# Tuning a nanobody against lambda gpK

The target was lambda gpK, a virus tail fibre assembly protein from Humidesulfovibrio mexicanus. Its binding site was a helical surface that mixed charged and nonpolar side chains. All structures and outcomes here came from computation, not measurement.

Target sequence: MYARIIDGRVAERTEKMPALGETECALIVEVDADVQVGWLWTPEGCVAPTAPPAPDPNAAIDAEILALEATVTQRRLREALLTDEGKTWLAEVEARIAALRTARA

Starting nanobody: QVQLVESGGGLVQAGGSLRLSCAASRSIEGISLMGWYRQAPGKQRELVADILRSGVGIYADSVKGRFTIARDNAKNTAYLQMNSLKPEDTAVYYCNAVQTENDGEMLWGQGTQVTVSS

A model of the two together, with the target as the first chain:
Amino acid sequence: MYARIIDGRVAERTEKMPALGETECALIVEVDADVQVGWLWTPEGCVAPTAPPAPDPNAAIDAEILALEATVTQRRLREALLTDEGKTWLAEVEARIAALRTARA
Amino acid sequence: QVQLVESGGGLVQAGGSLRLSCAASRSIEGISLMGWYRQAPGKQRELVADILRSGVGIYADSVKGRFTIARDNAKNTAYLQMNSLKPEDTAVYYCNAVQTENDGEMLWGQGTQVTVSS
């Protein structure tokens, strides 16, 4: 198994040694069969990345929680204390934040 | 002023399907969430599904795998596909939208009845 290394990572895998262009500054190394695209390469071998290359599946949820929390201003809190409409609004915002938190993986 | 207009409710036999639509009457630039709540008689209103601006959908446990929410941002419309309906899904379904960029203002649809007969 061979891997093409670009920017310190496994960029592609192949069973045959790939041909290189004369101007290509690519590192081709023989690797174990379990090495995957995106793994880090070092002189000692390939290392599976810790989670940073994968998108965080929760990022959109967390951004929305933050946006909702930002709507709970001092004015909104005072309205919740003083009016039925404000209480209802706050309860619904809190319910959505809770649902988003529960939906996180 | 933005209004939500719901459609697609009705009577269906258990195991059947319905598709609810919720269209905003005007462009809604600040809407971060669109979704559906439901309220059965004598119960509190509960979240059924939400869809984020990004297209990520979230679902109540009771509807996961049966309901699918989708959002057409160009039309400011949300759709709730309800499959494998059960009598316990009987409720008034309310569309809701949150305008986080407009001080968190919430918009509610008029409600549409969904009745699932056994």

Residues are numbered sequentially along each chain, not by an antibody scheme. At the start, the binder surrounded target Arg96 with Leu33, Tyr37, Asp50, Asn96 and Val98. Its CDR1 and CDR2 loops met target Glu64, while CDR3 stretched from target Ala67, Leu68 and Thr71 to Arg76 and Trp89. Each step changed the best design so far and was compared with it, and only improvements were carried forward.

## Step 1: Gly104→Arg

Changing Gly104 in CDR3 to arginine gave a design predicted to bind more weakly. The glycine backbone had formed a hydrogen bond with target Trp89, whereas the variant could not be placed reliably on the target. Glycine takes little room and allows unusual backbone angles, and the loop may have needed either property.

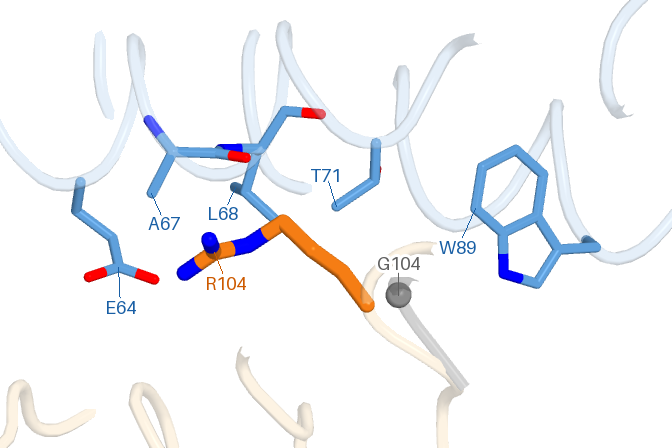
Binder Gly104→Arg laid onto the earlier pose, with the old residue gray, the new one orange and target Glu64, Ala67, Leu68, Thr71 and Trp89 blue. In every panel, a dashed line is a polar contact in that particular model; the text follows the consensus of the predictions, so the two can differ.

## Step 2: Asp50→Glu

With Asp50→Glu in CDR2, predicted binding stayed about the same. Both acids formed a salt bridge with target Arg96, suggesting that this pairing could accommodate an extra methylene group. Asp50 was retained.

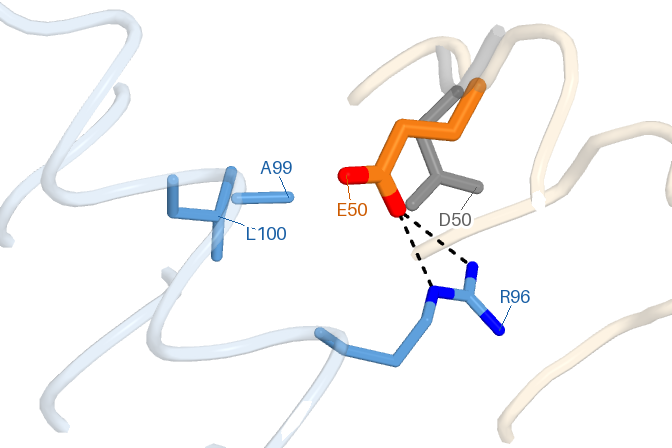
Binder Asp50→Glu beside target Arg96, Ala99 and Leu100.

## Step 3: Leu52→Ile and Gly104→Lys

Together, Leu52→Ile in CDR2 and Gly104→Lys in CDR3 weakened predicted binding. Leu52 had rested against target Ala60, Ile61 and Glu64, and Gly104 had bonded to target Trp89, but the variant's position was uncertain. Either the branching of isoleucine near the backbone or the loss of glycine could have been responsible.

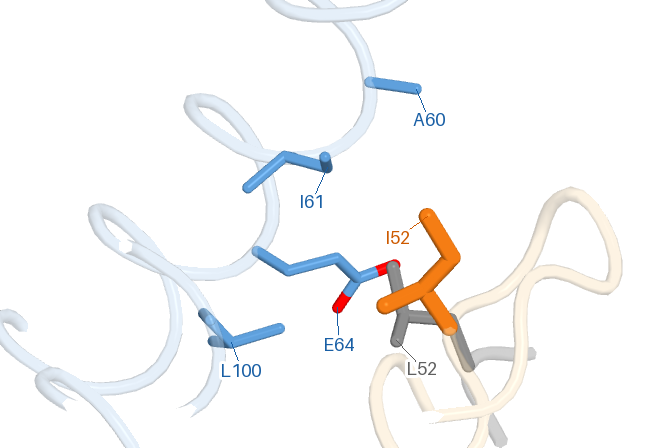
Binder Leu52→Ile with target Ala60, Ile61, Glu64 and Leu100.

## Step 4: Gly104→Asn

The Gly104→Asn variant was predicted to bind far more weakly. No dependable model emerged to show whether the backbone bond to target Trp89 survived. Since asparagine is neutral, positive charge alone could not explain the results at this position; crowding or altered loop geometry seemed likelier.

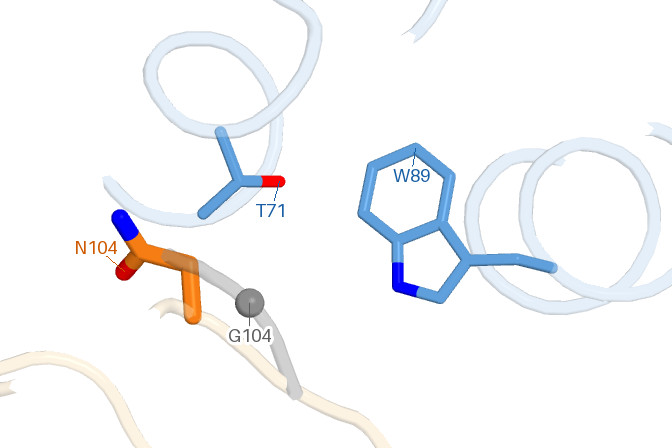
Binder Gly104→Asn laid onto the earlier pose, near target Thr71 and Trp89.

## Step 5: Thr100→Tyr and Asp103→Gly

The CDR3 changes Thr100→Tyr and Asp103→Gly left predicted binding essentially unchanged, and the pair was not kept. Tyrosine preserved the threonine's contacts with target Ala67, Leu68 and Thr71, and also lay against target Glu64 and hydrogen-bonded to it. Glycine kept the backbone hydrogen bond to target Arg76 but gave up the aspartate's salt bridge. A gain and a loss may have cancelled.

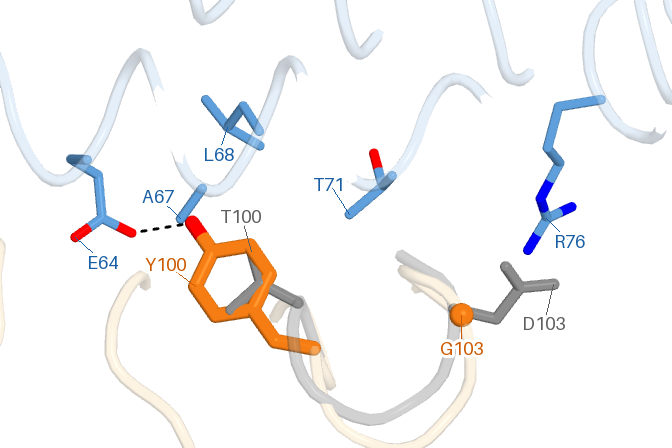
Binder Thr100→Tyr and Asp103→Gly with target Glu64, Ala67, Leu68, Thr71 and Arg76.

## Step 6: Leu52→Asp and Val56→Arg

Weaker binding was predicted when Leu52→Asp and Val56→Arg were combined in CDR2. Leu52 had covered target Ala60, Ile61 and Glu64, while Val56 had only grazed Ala60. The variant had no trustworthy placement. An acid on that partly nonpolar patch, beside target Glu64, was plausibly unfavorable, although its effect could not be separated from the arginine's.

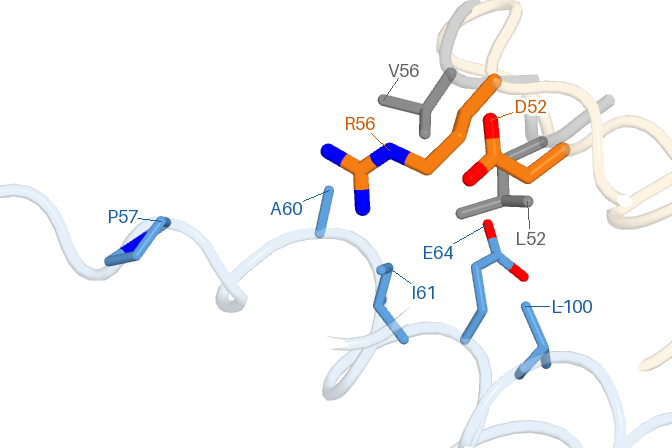
Binder Leu52→Asp and Val56→Arg with target Pro57, Ala60, Ile61, Glu64 and Leu100.

## Step 7: Leu33→Tyr and Gly104→Ala

A design carrying Leu33→Tyr in CDR1 and Gly104→Ala in CDR3 was predicted to bind more weakly. Leu33 had nestled against target Glu64 and Arg96, and the new contacts could not be established. The larger ring may have crowded that space, or even a methyl group at position 104 may have disturbed the loop near target Trp89.

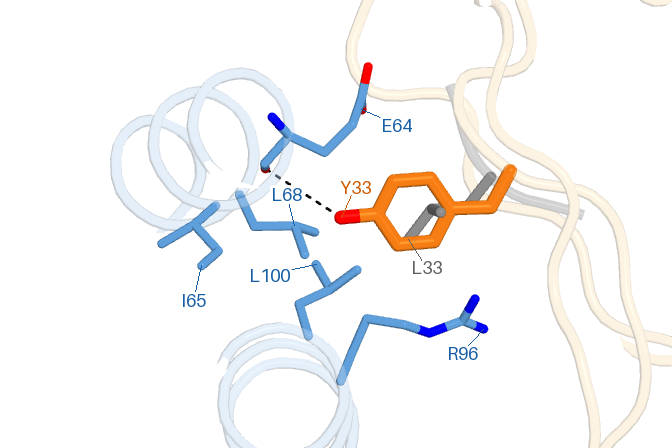
Binder Leu33→Tyr among target Glu64, Ile65, Leu68, Arg96 and Leu100.

## Step 8: Ile58→His

Ile58→His in CDR2 lowered the predicted affinity. Isoleucine had made nonpolar contact with target Leu100 and Ala103, and the variant was not modelled in any convincing orientation. A flat, polar imidazole was probably a poorer match for those aliphatic side chains.

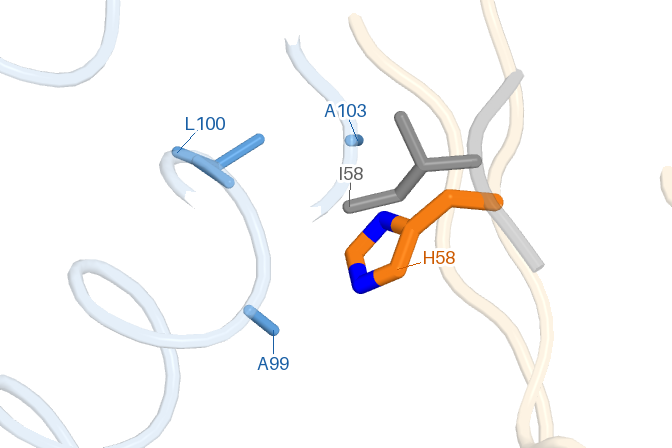
Binder Ile58→His beside target Ala99, Leu100 and Ala103.

## Step 9: Leu33→Glu and Gly104→Thr

With Leu33→Glu and Gly104→Thr, the nanobody was predicted to bind far more weakly. Its position on the target was unresolved. Glutamate might have paired with target Arg96, but it also replaced leucine's nonpolar contact with a like charge beside target Glu64. Threonine could have strained CDR3 as well, so the cause remained ambiguous.

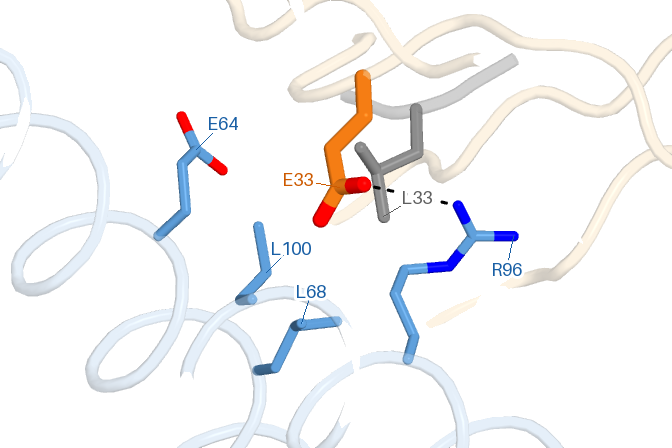
Binder Leu33→Glu with target Glu64, Leu68, Arg96 and Leu100.

## Step 10: Thr100→Tyr

Made alone, Thr100→Tyr gave a design predicted to bind more tightly, which became the best design so far. The ring covered target Ala67, Leu68 and Thr71, as threonine had, and added packing and a hydrogen bond at target Glu64. Elsewhere, binder Val56 came into contact with target Ile61. Comparison with step 5 suggested that Asp103→Gly had offset this benefit, perhaps by removing the salt bridge.

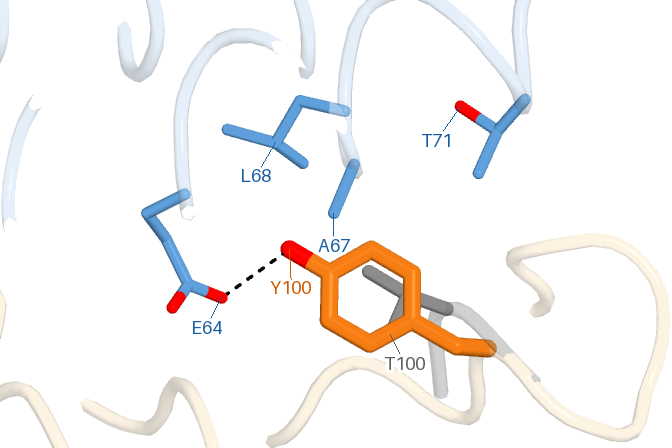
Binder Thr100→Tyr with target Glu64, Ala67, Leu68 and Thr71.

## Step 11: Ser32→Asp

Predicted binding became far weaker with Ser32→Asp in CDR1. Serine had hydrogen-bonded to target Glu64, but aspartate hardly reached it, consistent with repulsion between the acids. The interface also shifted: binder Val56 and Tyr100 lost target Ile61 and Thr71, respectively, while binder Leu52 and Met106 gained target Leu100 and Trp89.

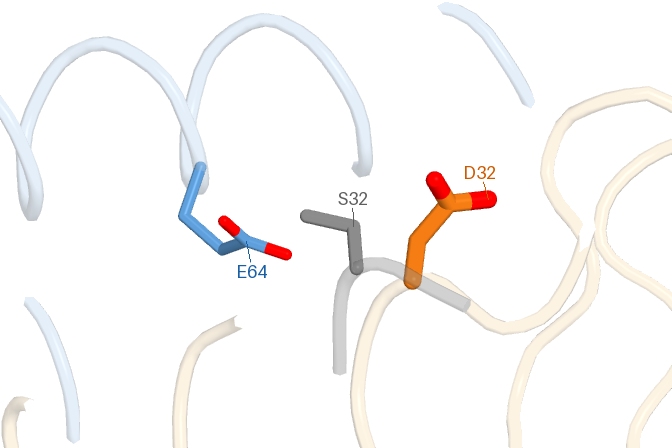
Binder Ser32→Asp near target Glu64, with the old binder laid onto the new pose.

## Step 12: Val98→Thr

The CDR3 variant Val98→Thr was predicted to bind far more weakly. In the best design so far, valine sat against target Leu68; with threonine, no reliable arrangement was found. The side chains are nearly alike in shape, so the loss may have reflected the cost of burying a hydroxyl group against a nonpolar neighbor.

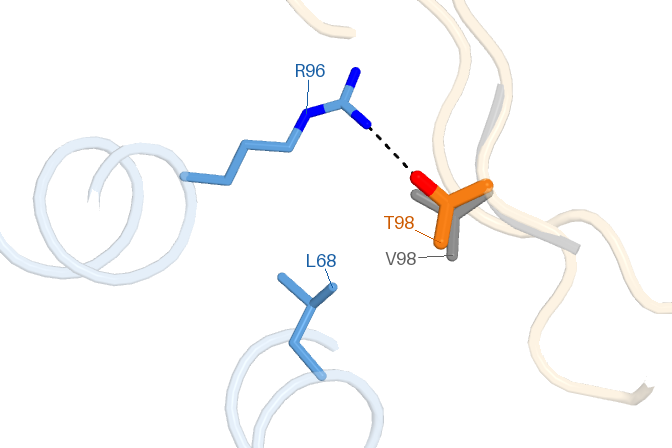
Binder Val98→Thr beside target Leu68 and Arg96.

## Step 13: Tyr100→Phe

Tyr100→Phe weakened predicted binding. Phenylalanine still covered target Ala67, Leu68 and Thr71, but lost both the hydrogen bond and the packing at target Glu64. Binder Val56 also parted from target Ile61. Because only the hydroxyl was removed, its reach to Glu64 probably explained part of tyrosine's advantage.

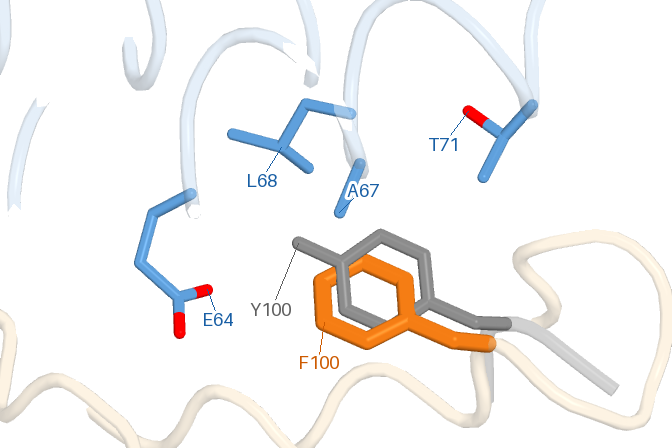
Binder Tyr100→Phe near target Glu64, Ala67, Leu68 and Thr71, with the old binder laid onto the new pose.

## Step 14: Leu33→Trp and Gly104→Lys

Far weaker binding was predicted for Leu33→Trp combined with Gly104→Lys. Leu33 had by then fitted against target Glu64, Leu68 and Arg96, and Gly104 still bonded to target Trp89. The variant could not be positioned with confidence. Both changes added bulk where room may have been scarce, but neither was tested alone.

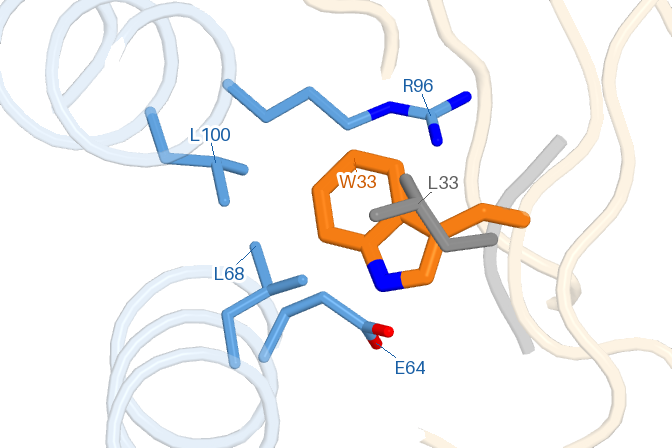
Binder Leu33→Trp laid onto the earlier pose, with target Glu64, Leu68, Arg96 and Leu100.

## Step 15: Ser32→Arg

With Ser32→Arg, the nanobody was predicted to bind more tightly, and Arg32 joined Tyr100 in the best design so far. In place of serine's hydrogen bond, arginine lay along target Glu64 and formed a salt bridge with it, although binder Leu52 lost contact with target Ile61. The opposite effects of aspartate and arginine pointed to charge complementarity at this position.

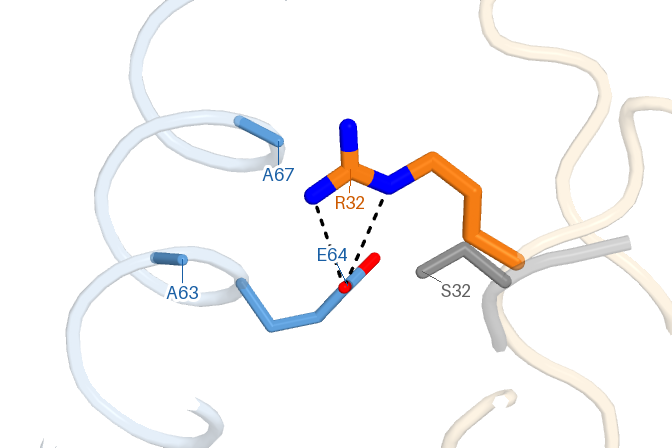
Binder Ser32→Arg with target Ala63, Glu64 and Ala67.

## Step 16: Ile58→Val

Ile58→Val made little difference to predicted binding, so isoleucine stayed. It had been touching target Ile61, Ala99, Leu100 and Ala103, and the shorter valine kept all but Ile61. Taken with the histidine result, this suggested that aliphatic character mattered more here than exact length.

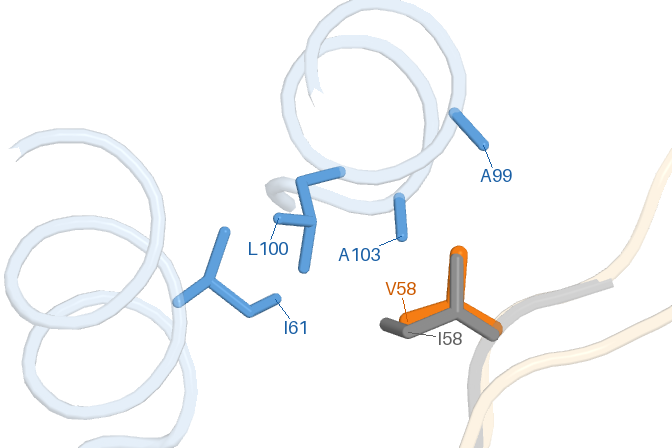
Binder Ile58→Val among target Ile61, Ala99, Leu100 and Ala103.

## Step 17: Tyr100→Arg

After Tyr100→Arg, the design was predicted to bind far more weakly. Tyrosine had bonded to target Glu64 and covered Ala67, Leu68 and Thr71, whereas arginine made no consistent contact. Binder Leu33 also lost touch with target Glu64. A flexible, charged chain apparently suited this largely nonpolar patch poorly, despite the nearby acid.

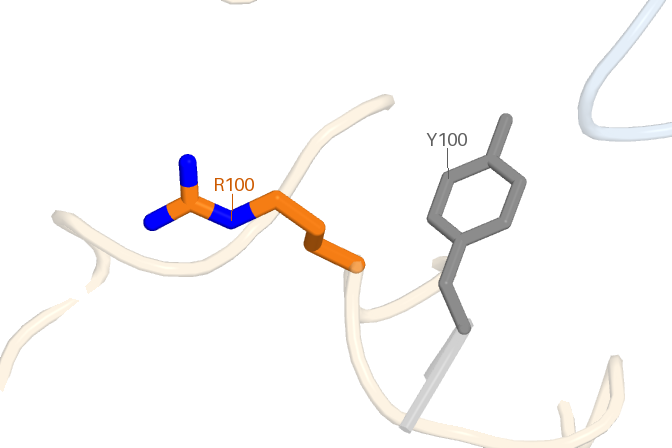
Binder Tyr100→Arg, with the old binder laid onto the new pose and no target residue drawn.

## Step 18: Val56→Ile and Val98→Ile

Combining Val56→Ile in CDR2 with Val98→Ile in CDR3 gave a design predicted to bind more tightly, and both changes were kept. Position 56 exchanged contact with target Ile61 for Pro57. Val98 had been resting against target Arg96, while Ile98 only brushed target Leu68, Val93 and Arg96. Extra nonpolar bulk may have helped, but the contacts did not clearly explain the gain, and neither change could be credited alone.

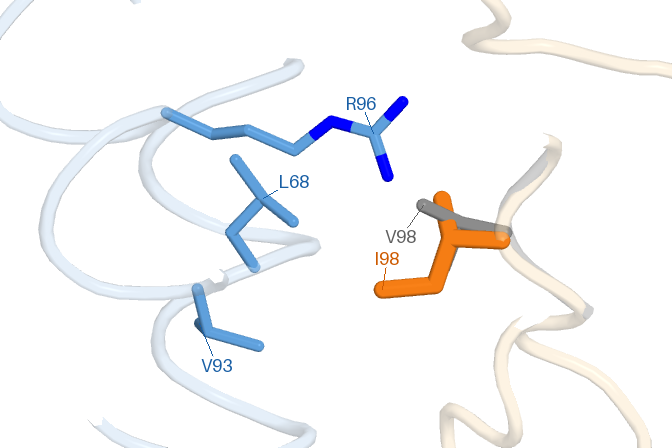
Binder Val98→Ile with target Leu68, Val93 and Arg96.

## The design with Ser32→Arg, Val56→Ile, Val98→Ile and Thr100→Tyr

The best design overall carried these four changes. It was predicted to bind far more tightly than the starting nanobody, and its interface was modelled with confidence.

Final sequence: QVQLVESGGGLVQAGGSLRLSCAASRSIEGIRLMGWYRQAPGKQRELVADILRSGIGIYADSVKGRFTIARDNAKNTAYLQMNSLKPEDTAVYYCNAIQYENDGEMLWGQGTQVTVSS

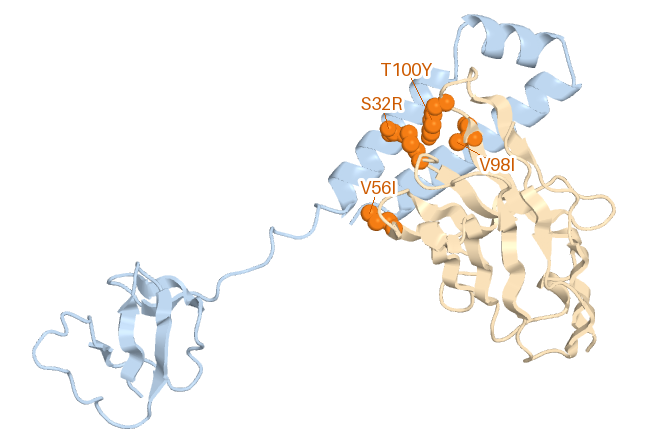
The whole final complex, with the target pale blue, the binder pale orange and the side chains that differ from the start as orange spheres.

## What the predictions favored

Around target Glu64, the predictions favored a positive arginine at binder position 32 and a tyrosine at 100, which combined a hydrogen bond with cover for target Ala67, Leu68 and Thr71. Target Arg96 was the other hub, held by an acid at binder position 50, a hydrogen bond from binder Asn96, and packing from Leu33, Tyr37 and Leu47. In the final model, binder Arg45 also paired with target Glu92, and binder Glu105 supplied the salt bridge to target Arg76 while Asp103 kept its backbone hydrogen bond. Arg45 and Glu105 were never varied.

Between these polar contacts, the favored binder side chains were aliphatic: isoleucine or valine at 58, isoleucines at 56 and 98 as a pair, and the original leucines at 33 and 52, although those leucines were only changed alongside other residues. Glycine was preferred at 104, by target Trp89, since every design that replaced it was predicted to bind more weakly. The predictions also argued against an acid at 32, polar residues at 58 or 98, and trading Tyr100 for phenylalanine or arginine.